# Substitutions in a minibinder for an AraC/XylS-type protein

The target is an HTH araC/xylS-type domain-containing protein from Paenibacillus flagellatus, possibly just one domain of it.

Target sequence: MHLLVQELRPSAHRPSVADVFEAVKTHLEQEFAQDVKVRDLADKFAISATYLRRLFLQRLGMTPKHYLQQVRNEHACRYLTYTGMSMKDVARACGYADEFHFSKAFRRMNGRSPSDYRLHASAARSERMITAPTSGGPA

Starting binder sequence: GRERRERRERRRERILRKLVNKLLPLYFEALNEGNEEAFEKKFIKEFGFYFNEKNFKKLLKILKKFNVVEEVIEKVKSVYEKYMAKKKKQ

Here is the predicted structure of the unmutated complex.
Amino acid sequence: MHLLVQELRPSAHRPSVADVFEAVKTHLEQEFAQDVKVRDLADKFAISATYLRRLFLQRLGMTPKHYLQQVRNEHACRYLTYTGMSMKDVARACGYADEFHFSKAFRRMNGRSPSDYRLHASAARSERMITAPTSGGPA
Amino acid sequence: GRERRERRERRRERILRKLVNKLLPLYFEALNEGNEEAFEKKFIKEFGFYFNEKNFKKLLKILKKFNVVEEVIEKVKSVYEKYMAKKKKQ
């Protein structure tokens, strides 16, 4: 009798493996700005952290933590392009603990600093829109 | 006074974070794919419950506080105006 072995060796026959993966993936995509810890995530979906990591490695080739970082980066790019939020505020809105960690991660993933990315994205956005200038906002 | 203002501000920031996290990805997809009708439909479906003059003015103030670019603000205003016109029509 190997009850613990059964739980530690999840069966490929569990029909909800794809459902569990998609549910966790969707949760990360929706709650990326919160303080997400892998242990709490695993508990929420009633699976072990080891199983969760294995699931993500098999399906995406990356850990849940890495996937979270990619989701955060995509949103950071949006904030840099479409808002004037400070780097400190962008980092906070994306769930990073501080601006320095954000900046380092962003440069690694995008090949540019967040400030440089913003300047380039703003110029490209203005050229693409070709509309009356939306000056100074109705502040 | 000050304590009440700070509590209200925290609540608004929480609401803005959720709205921005839902709104900007939808706007991006619409902009990049050229599918503005899909954006309007989803925006009305997701956010119509919050739309009245008082709450919408508060939303706009929050978006401006975060220096959201005018093209996004104008799009949100456009969708709101269409929604309110349909609601008034009955």

All structures here are computed, so every effect on binding is a prediction, not a measurement.

## Binder helices 1 and 4

Problem 1. What follows from changing the binder's leucine 24 to tyrosine (helix 1) and glutamate 71 to isoleucine (helix 4)?

Solution. The design underperforms in silico. Neither it nor the starting sequence docks reliably, so contacts cannot explain why. The start remains the parent, the best design so far.

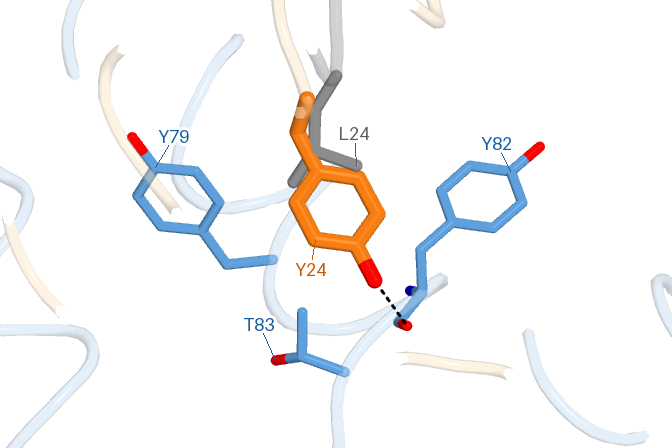
Leucine 24 to tyrosine, with the old side chain gray, the new one orange, and target Tyr79, Tyr82 and Thr83 blue. Only one of the repeated predictions is pictured each time, with dashes for its possible hydrogen bonds; the description keeps to bonds found in a majority of the models.

Problem 2. Does arginine 17 to serine, in helix 1, matter?

Solution. Predicted binding is about the same. Removing this positive charge leaves the binder's placement uncertain, and the parent stays.

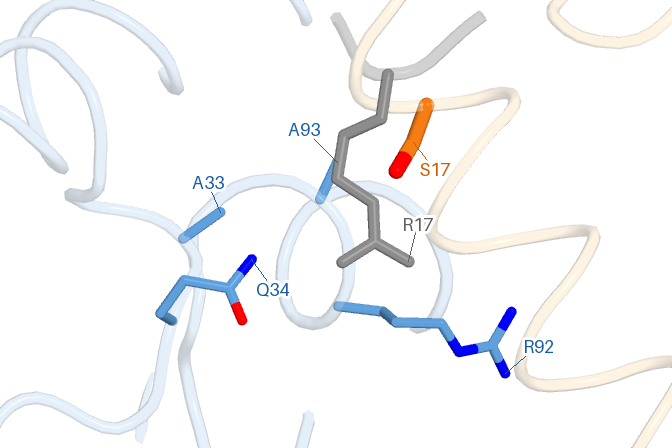
Arginine 17 to serine, with target Gln34, Arg92 and Ala93.

Problem 3. How does valine 68 to leucine, in the loop before helix 4, fare?

Solution. This is expected to be a weaker binder and is dropped. Leucine is slightly longer, but no dependable pose shows where it goes.

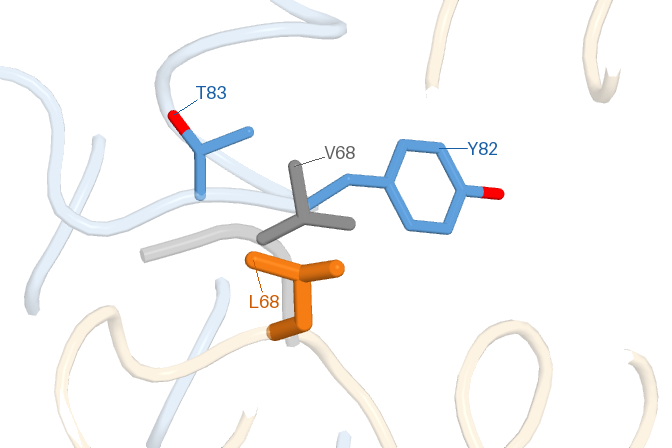
Valine 68 to leucine, with target Tyr82 and Thr83.

Problem 4. What about phenylalanine 28 to leucine with asparagine 32 to aspartate, both in helix 1?

Solution. The pair performs much like the parent in silico and is not kept. Losing a ring and adding a negative charge leaves docking unresolved.

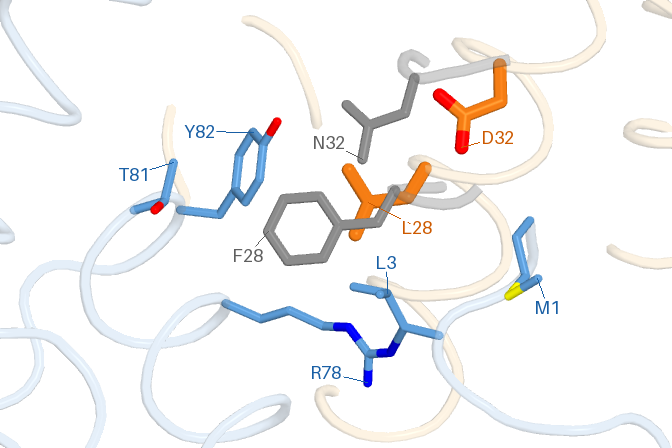
Phenylalanine 28 to leucine and asparagine 32 to aspartate, with target Arg78, Thr81 and Tyr82.

Problem 5. What happens with valine 68 to tryptophan plus glutamate 74 to threonine, in helix 4?

Solution. The design is less likely to bind, by the model, and is discarded. With placement still unsettled, the bulky ring cannot be singled out.

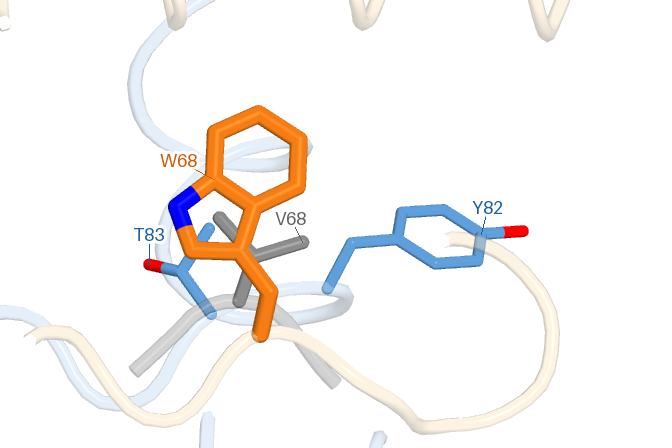
Valine 68 to tryptophan, with target Tyr82 and Thr83.

Problem 6. What does glutamate 74 to arginine do alone?

Solution. The prediction hardly moves despite the charge reversal. No reliable pose emerges, and the parent stands.

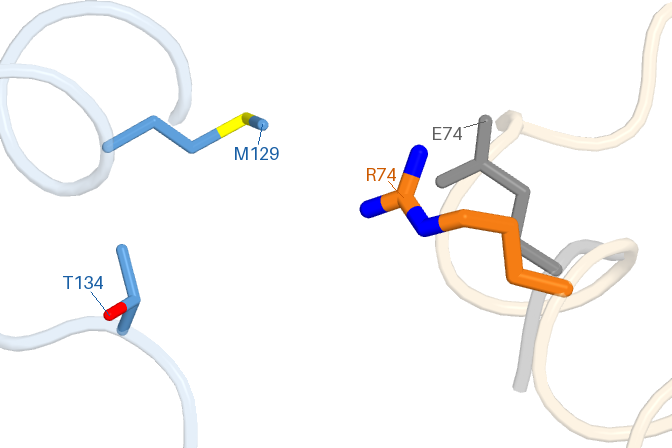
Glutamate 74 to arginine, with target Met129 and Thr134.

Problem 7. How does leucine 24 to valine compare?

Solution. It underperforms in silico, so leucine stays. Valine is shorter and less suited to helices, which may matter, though no trustworthy contacts support this.

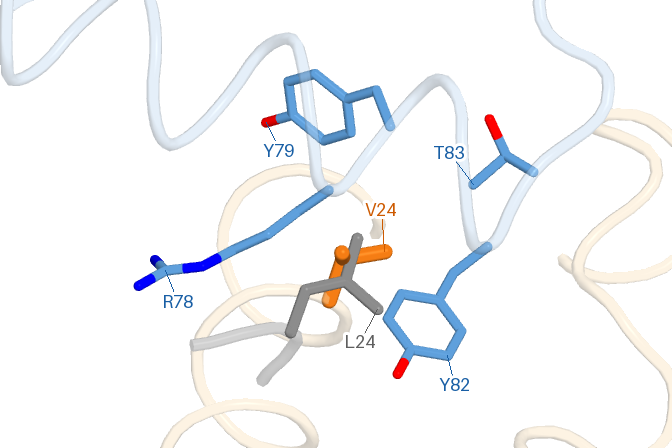
Leucine 24 to valine, with target Arg78, Tyr79 and Tyr82.

## The loop leading into helix 4

Problem 8. What if valine 68 to leucine accompanies glutamate 71 to alanine?

Solution. A weaker binder is expected, again without a settled pose, and the pair is dropped. Leu68 alone was unfavorable in step 3, so alanine's share is unclear.

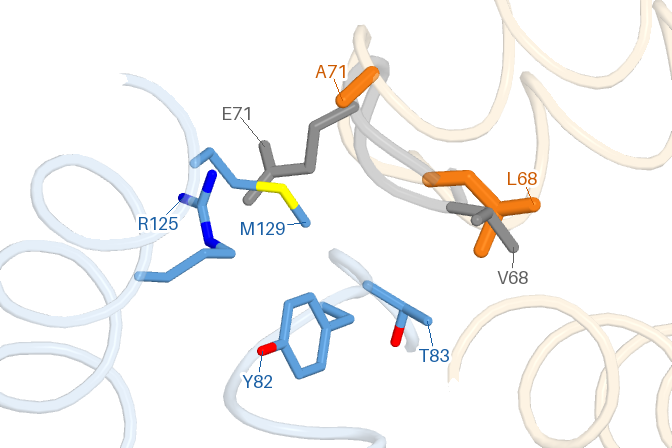
Valine 68 to leucine and glutamate 71 to alanine, with target Tyr82, Thr83 and Arg125.

Problem 9. What results from glutamate 70 to histidine with glutamate 71 to methionine, in helix 4?

Solution. By the model, binding becomes less likely, so both glutamates remain. Docking is too uncertain to explain the cost of removing their charges.

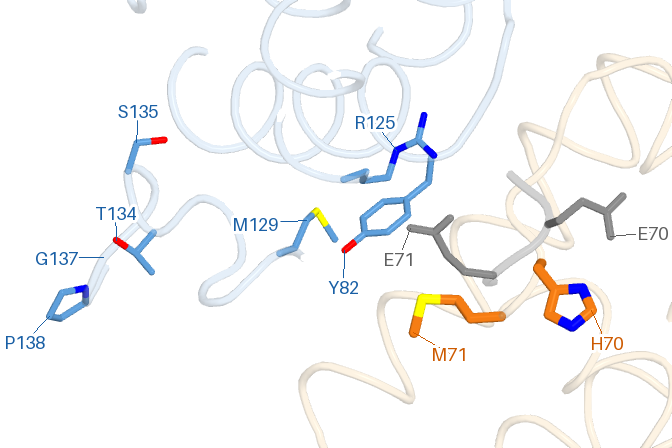
Glutamate 70 to histidine and glutamate 71 to methionine, with target Tyr82, Arg125 and Met129.

Problem 10. What does asparagine 67 to lysine do in the loop?

Solution. The modelled interface improves, and this becomes the parent. A credible pose appears, with Lys67 resting against target Gly84 and hydrogen bonding to it backbone to backbone. Since that bond needs no lysine charge, the substitution may help by changing the loop's shape.

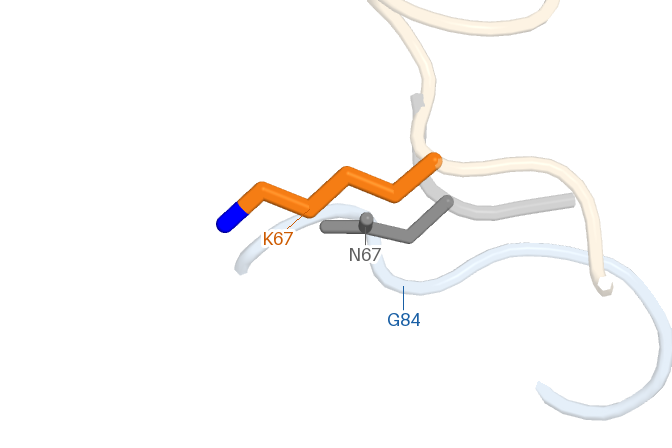
Asparagine 67 to lysine, with target Gly84.

Problem 11. Next door, what is the effect of valine 68 to alanine?

Solution. This is expected to be a far weaker binder and is rejected. Val68 only grazes target Tyr82 and Thr83, yet with alanine the pose dissolves. As larger residues also fared poorly, valine's particular shape may support the loop.

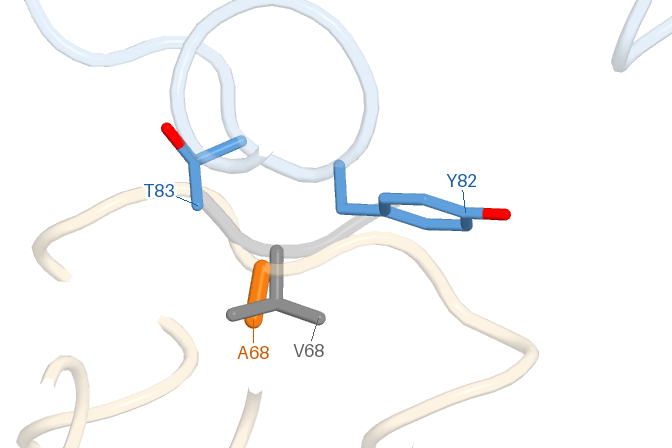
Valine 68 to alanine, with target Tyr82 and Thr83.

Problem 12. How do proline 25 to isoleucine, in helix 1, and lysine 67 to phenylalanine fare together?

Solution. The modelled interface is about as good, and the parent is retained. Ile25 lies against target Arg78 as proline did, and Phe67 preserves the Gly84 packing and backbone bond, suggesting that lysine is not essential. Binder Val69 gains contact with target Thr83, while binder Val20 and Phe66 leave target Tyr79 and Met85, respectively.

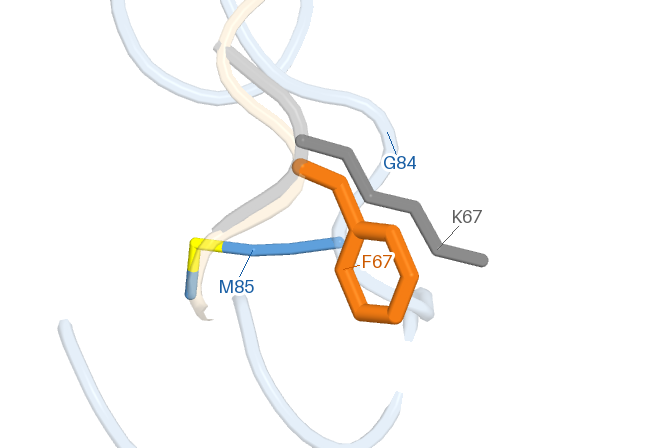
Lysine 67 to phenylalanine, with target Gly84 and Met85.

Problem 13. What comes of lysine 75 to histidine, in helix 4?

Solution. It outperforms the parent in silico and replaces it. Neither residue touches the target consistently, so the benefit appears indirect. The binder shifts, its Lys18 forming a salt bridge with target Glu31 and its Val69 meeting target Thr83.

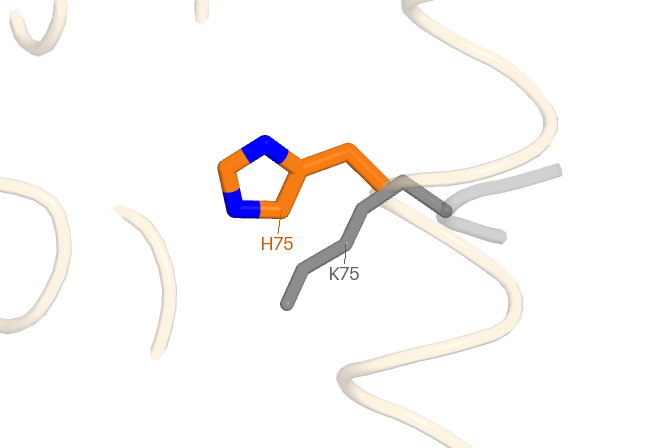
Lysine 75 to histidine, with no target residue close enough to draw.

## Helix 1 and its neighbors

Problem 14. What follows from glycine 1 to serine, at the N-terminus, with phenylalanine 28 to histidine?

Solution. The modelled interface improves greatly, and both substitutions carry forward. Phe28 packed against target Arg78 and Tyr82, whereas His28 both packs against Tyr82 and hydrogen bonds to it, as a polar ring can. Position 1 makes no lasting contact either way, so histidine is the likelier cause, though it is not tested alone.

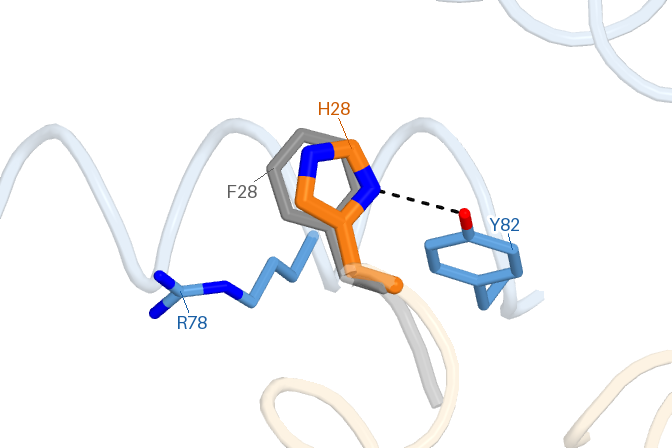
Phenylalanine 28 to histidine, with target Arg78 and Tyr82.

Problem 15. What does asparagine 21 to proline do within helix 1?

Solution. The modelled interface deteriorates, so asparagine stays. Asn21 packs against target Phe32 and His75 and hydrogen bonds to Tyr79. Proline merely brushes them, cannot make that bond and may distort the helix. The binder moves: its Phe66 gains target Tyr79 and Met85, but its Glu13, Arg17 and Leu24 lose target Arg92, Ala93 and Tyr82, respectively.

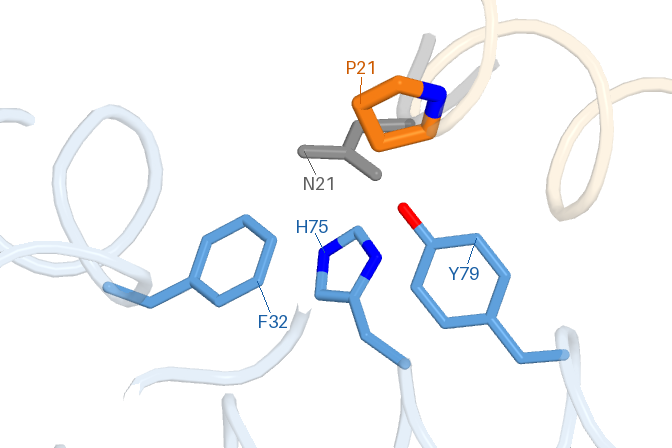
Asparagine 21 to proline, with target Phe32, His75 and Tyr79.

Problem 16. How does leucine 24 to glutamine fare with glutamate 71 to serine?

Solution. The design is far less likely to bind, by the model, and is discarded. In the parent, Leu24 nestles against target Arg78, Tyr79 and Tyr82, while Glu71 forms a salt bridge with target Arg125 and touches Met129. Now no reliable pose remains. Lost hydrophobic packing, lost charge pairing or both could be responsible.

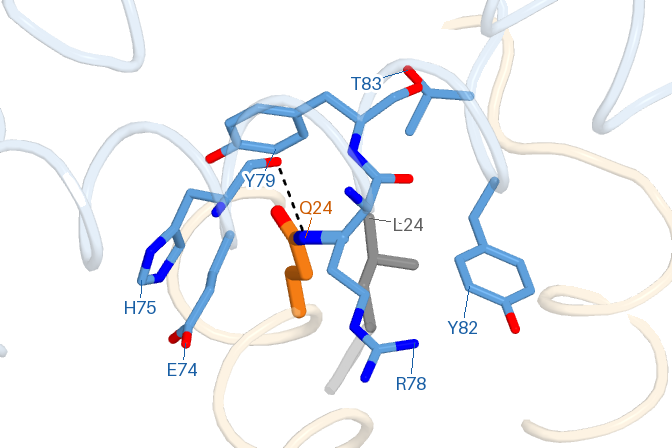
Leucine 24 to glutamine, with target Arg78, Tyr79 and Tyr82.

Problem 17. What about leucine 26 to isoleucine, in helix 1, with glutamate 36 to aspartate, in helix 2?

Solution. This is expected to be a stronger binder and becomes the parent. Position 26 has no persistent target contact before or after. The shorter Asp36 touches target Ile130, which glutamate did not steadily do, and binder Leu31 gains packing against target Arg125, Met129 and Ile130. That packing plausibly helps, but neither substitution can be credited alone.

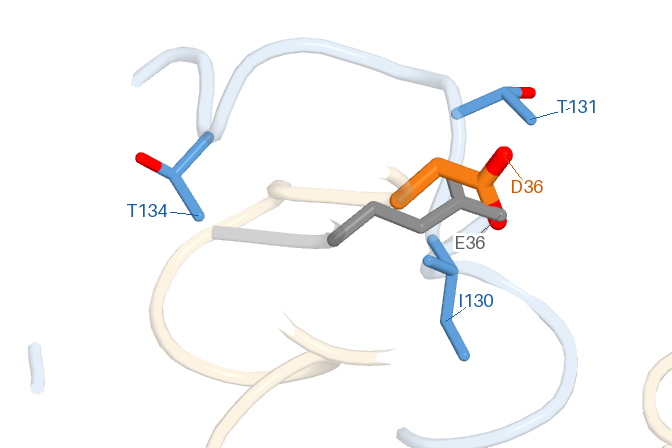
Glutamate 36 to aspartate, with target Ile130, Thr131 and Thr134.

Problem 18. What results from glutamate 33 to arginine, in helix 1, with glutamate 71 to asparagine?

Solution. The pair underperforms in silico and is not kept. Neither residue at 33 engages the target steadily. Neutral Asn71 touches target Met129 but loses the Arg125 salt bridge, and binder Leu31 loses its newly gained packing. The missing charge is a plausible cause, though Arg33 may contribute.

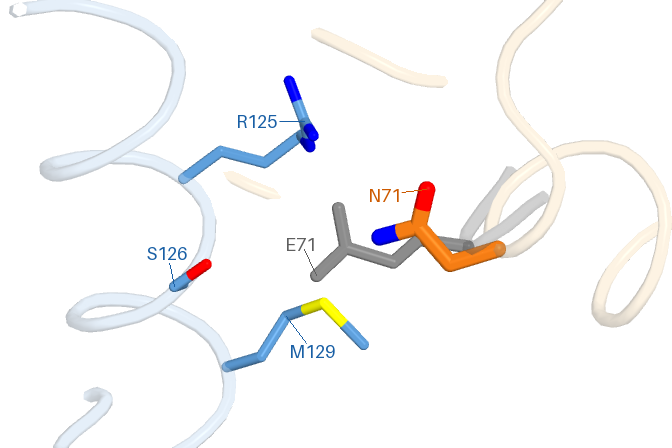
Glutamate 71 to asparagine, with target Arg125, Ser126 and Met129.

## The whole interface

The best design comes from step 17 and carries Ser1, Ile26, His28, Asp36, Lys67 and His75. It is expected to be a far stronger binder than the start, with a confidently modelled interface.

Final binder sequence: SRERRERRERRRERILRKLVNKLLPIYHEALNEGNDEAFEKKFIKEFGFYFNEKNFKKLLKILKKFKVVEEVIEHVKSVYEKYMAKKKKQ

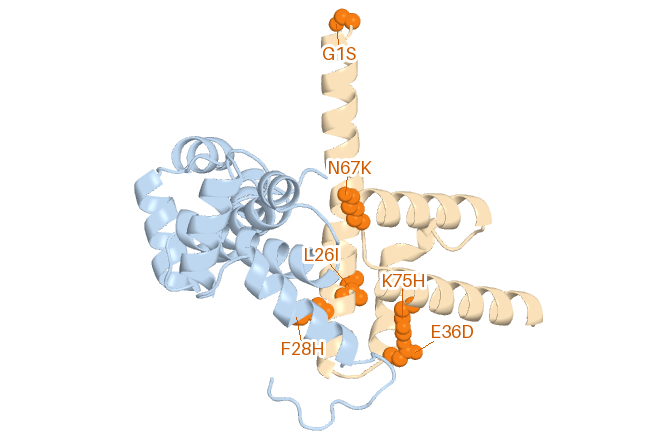
The final complex, with the target pale blue, the binder pale orange and side chains that differ from the start as orange spheres.

The predictions favor a binder that surrounds target Tyr82 with hydrophobic side chains at 24, 31, 69 and 72, an aromatic ring at 27 and a hydrogen-bonding ring at 28. Binder Asn21 supplies a hydrogen bond to target Tyr79, while the backbones of binder residues 67 and 69 pair with target Gly84 and Tyr82. Binder Tyr27, Leu31, Asp36 and His75 gather against target Ile130.

Complementary charges complete the modelled site: binder Glu13, Lys18 and Glu71 meet target Arg92, Glu31 and Arg125, respectively.

The predictions argue against proline at 21 and against replacing Leu24 or Val68. They also favor keeping the negative charge at 71, although that position is only ever changed alongside another.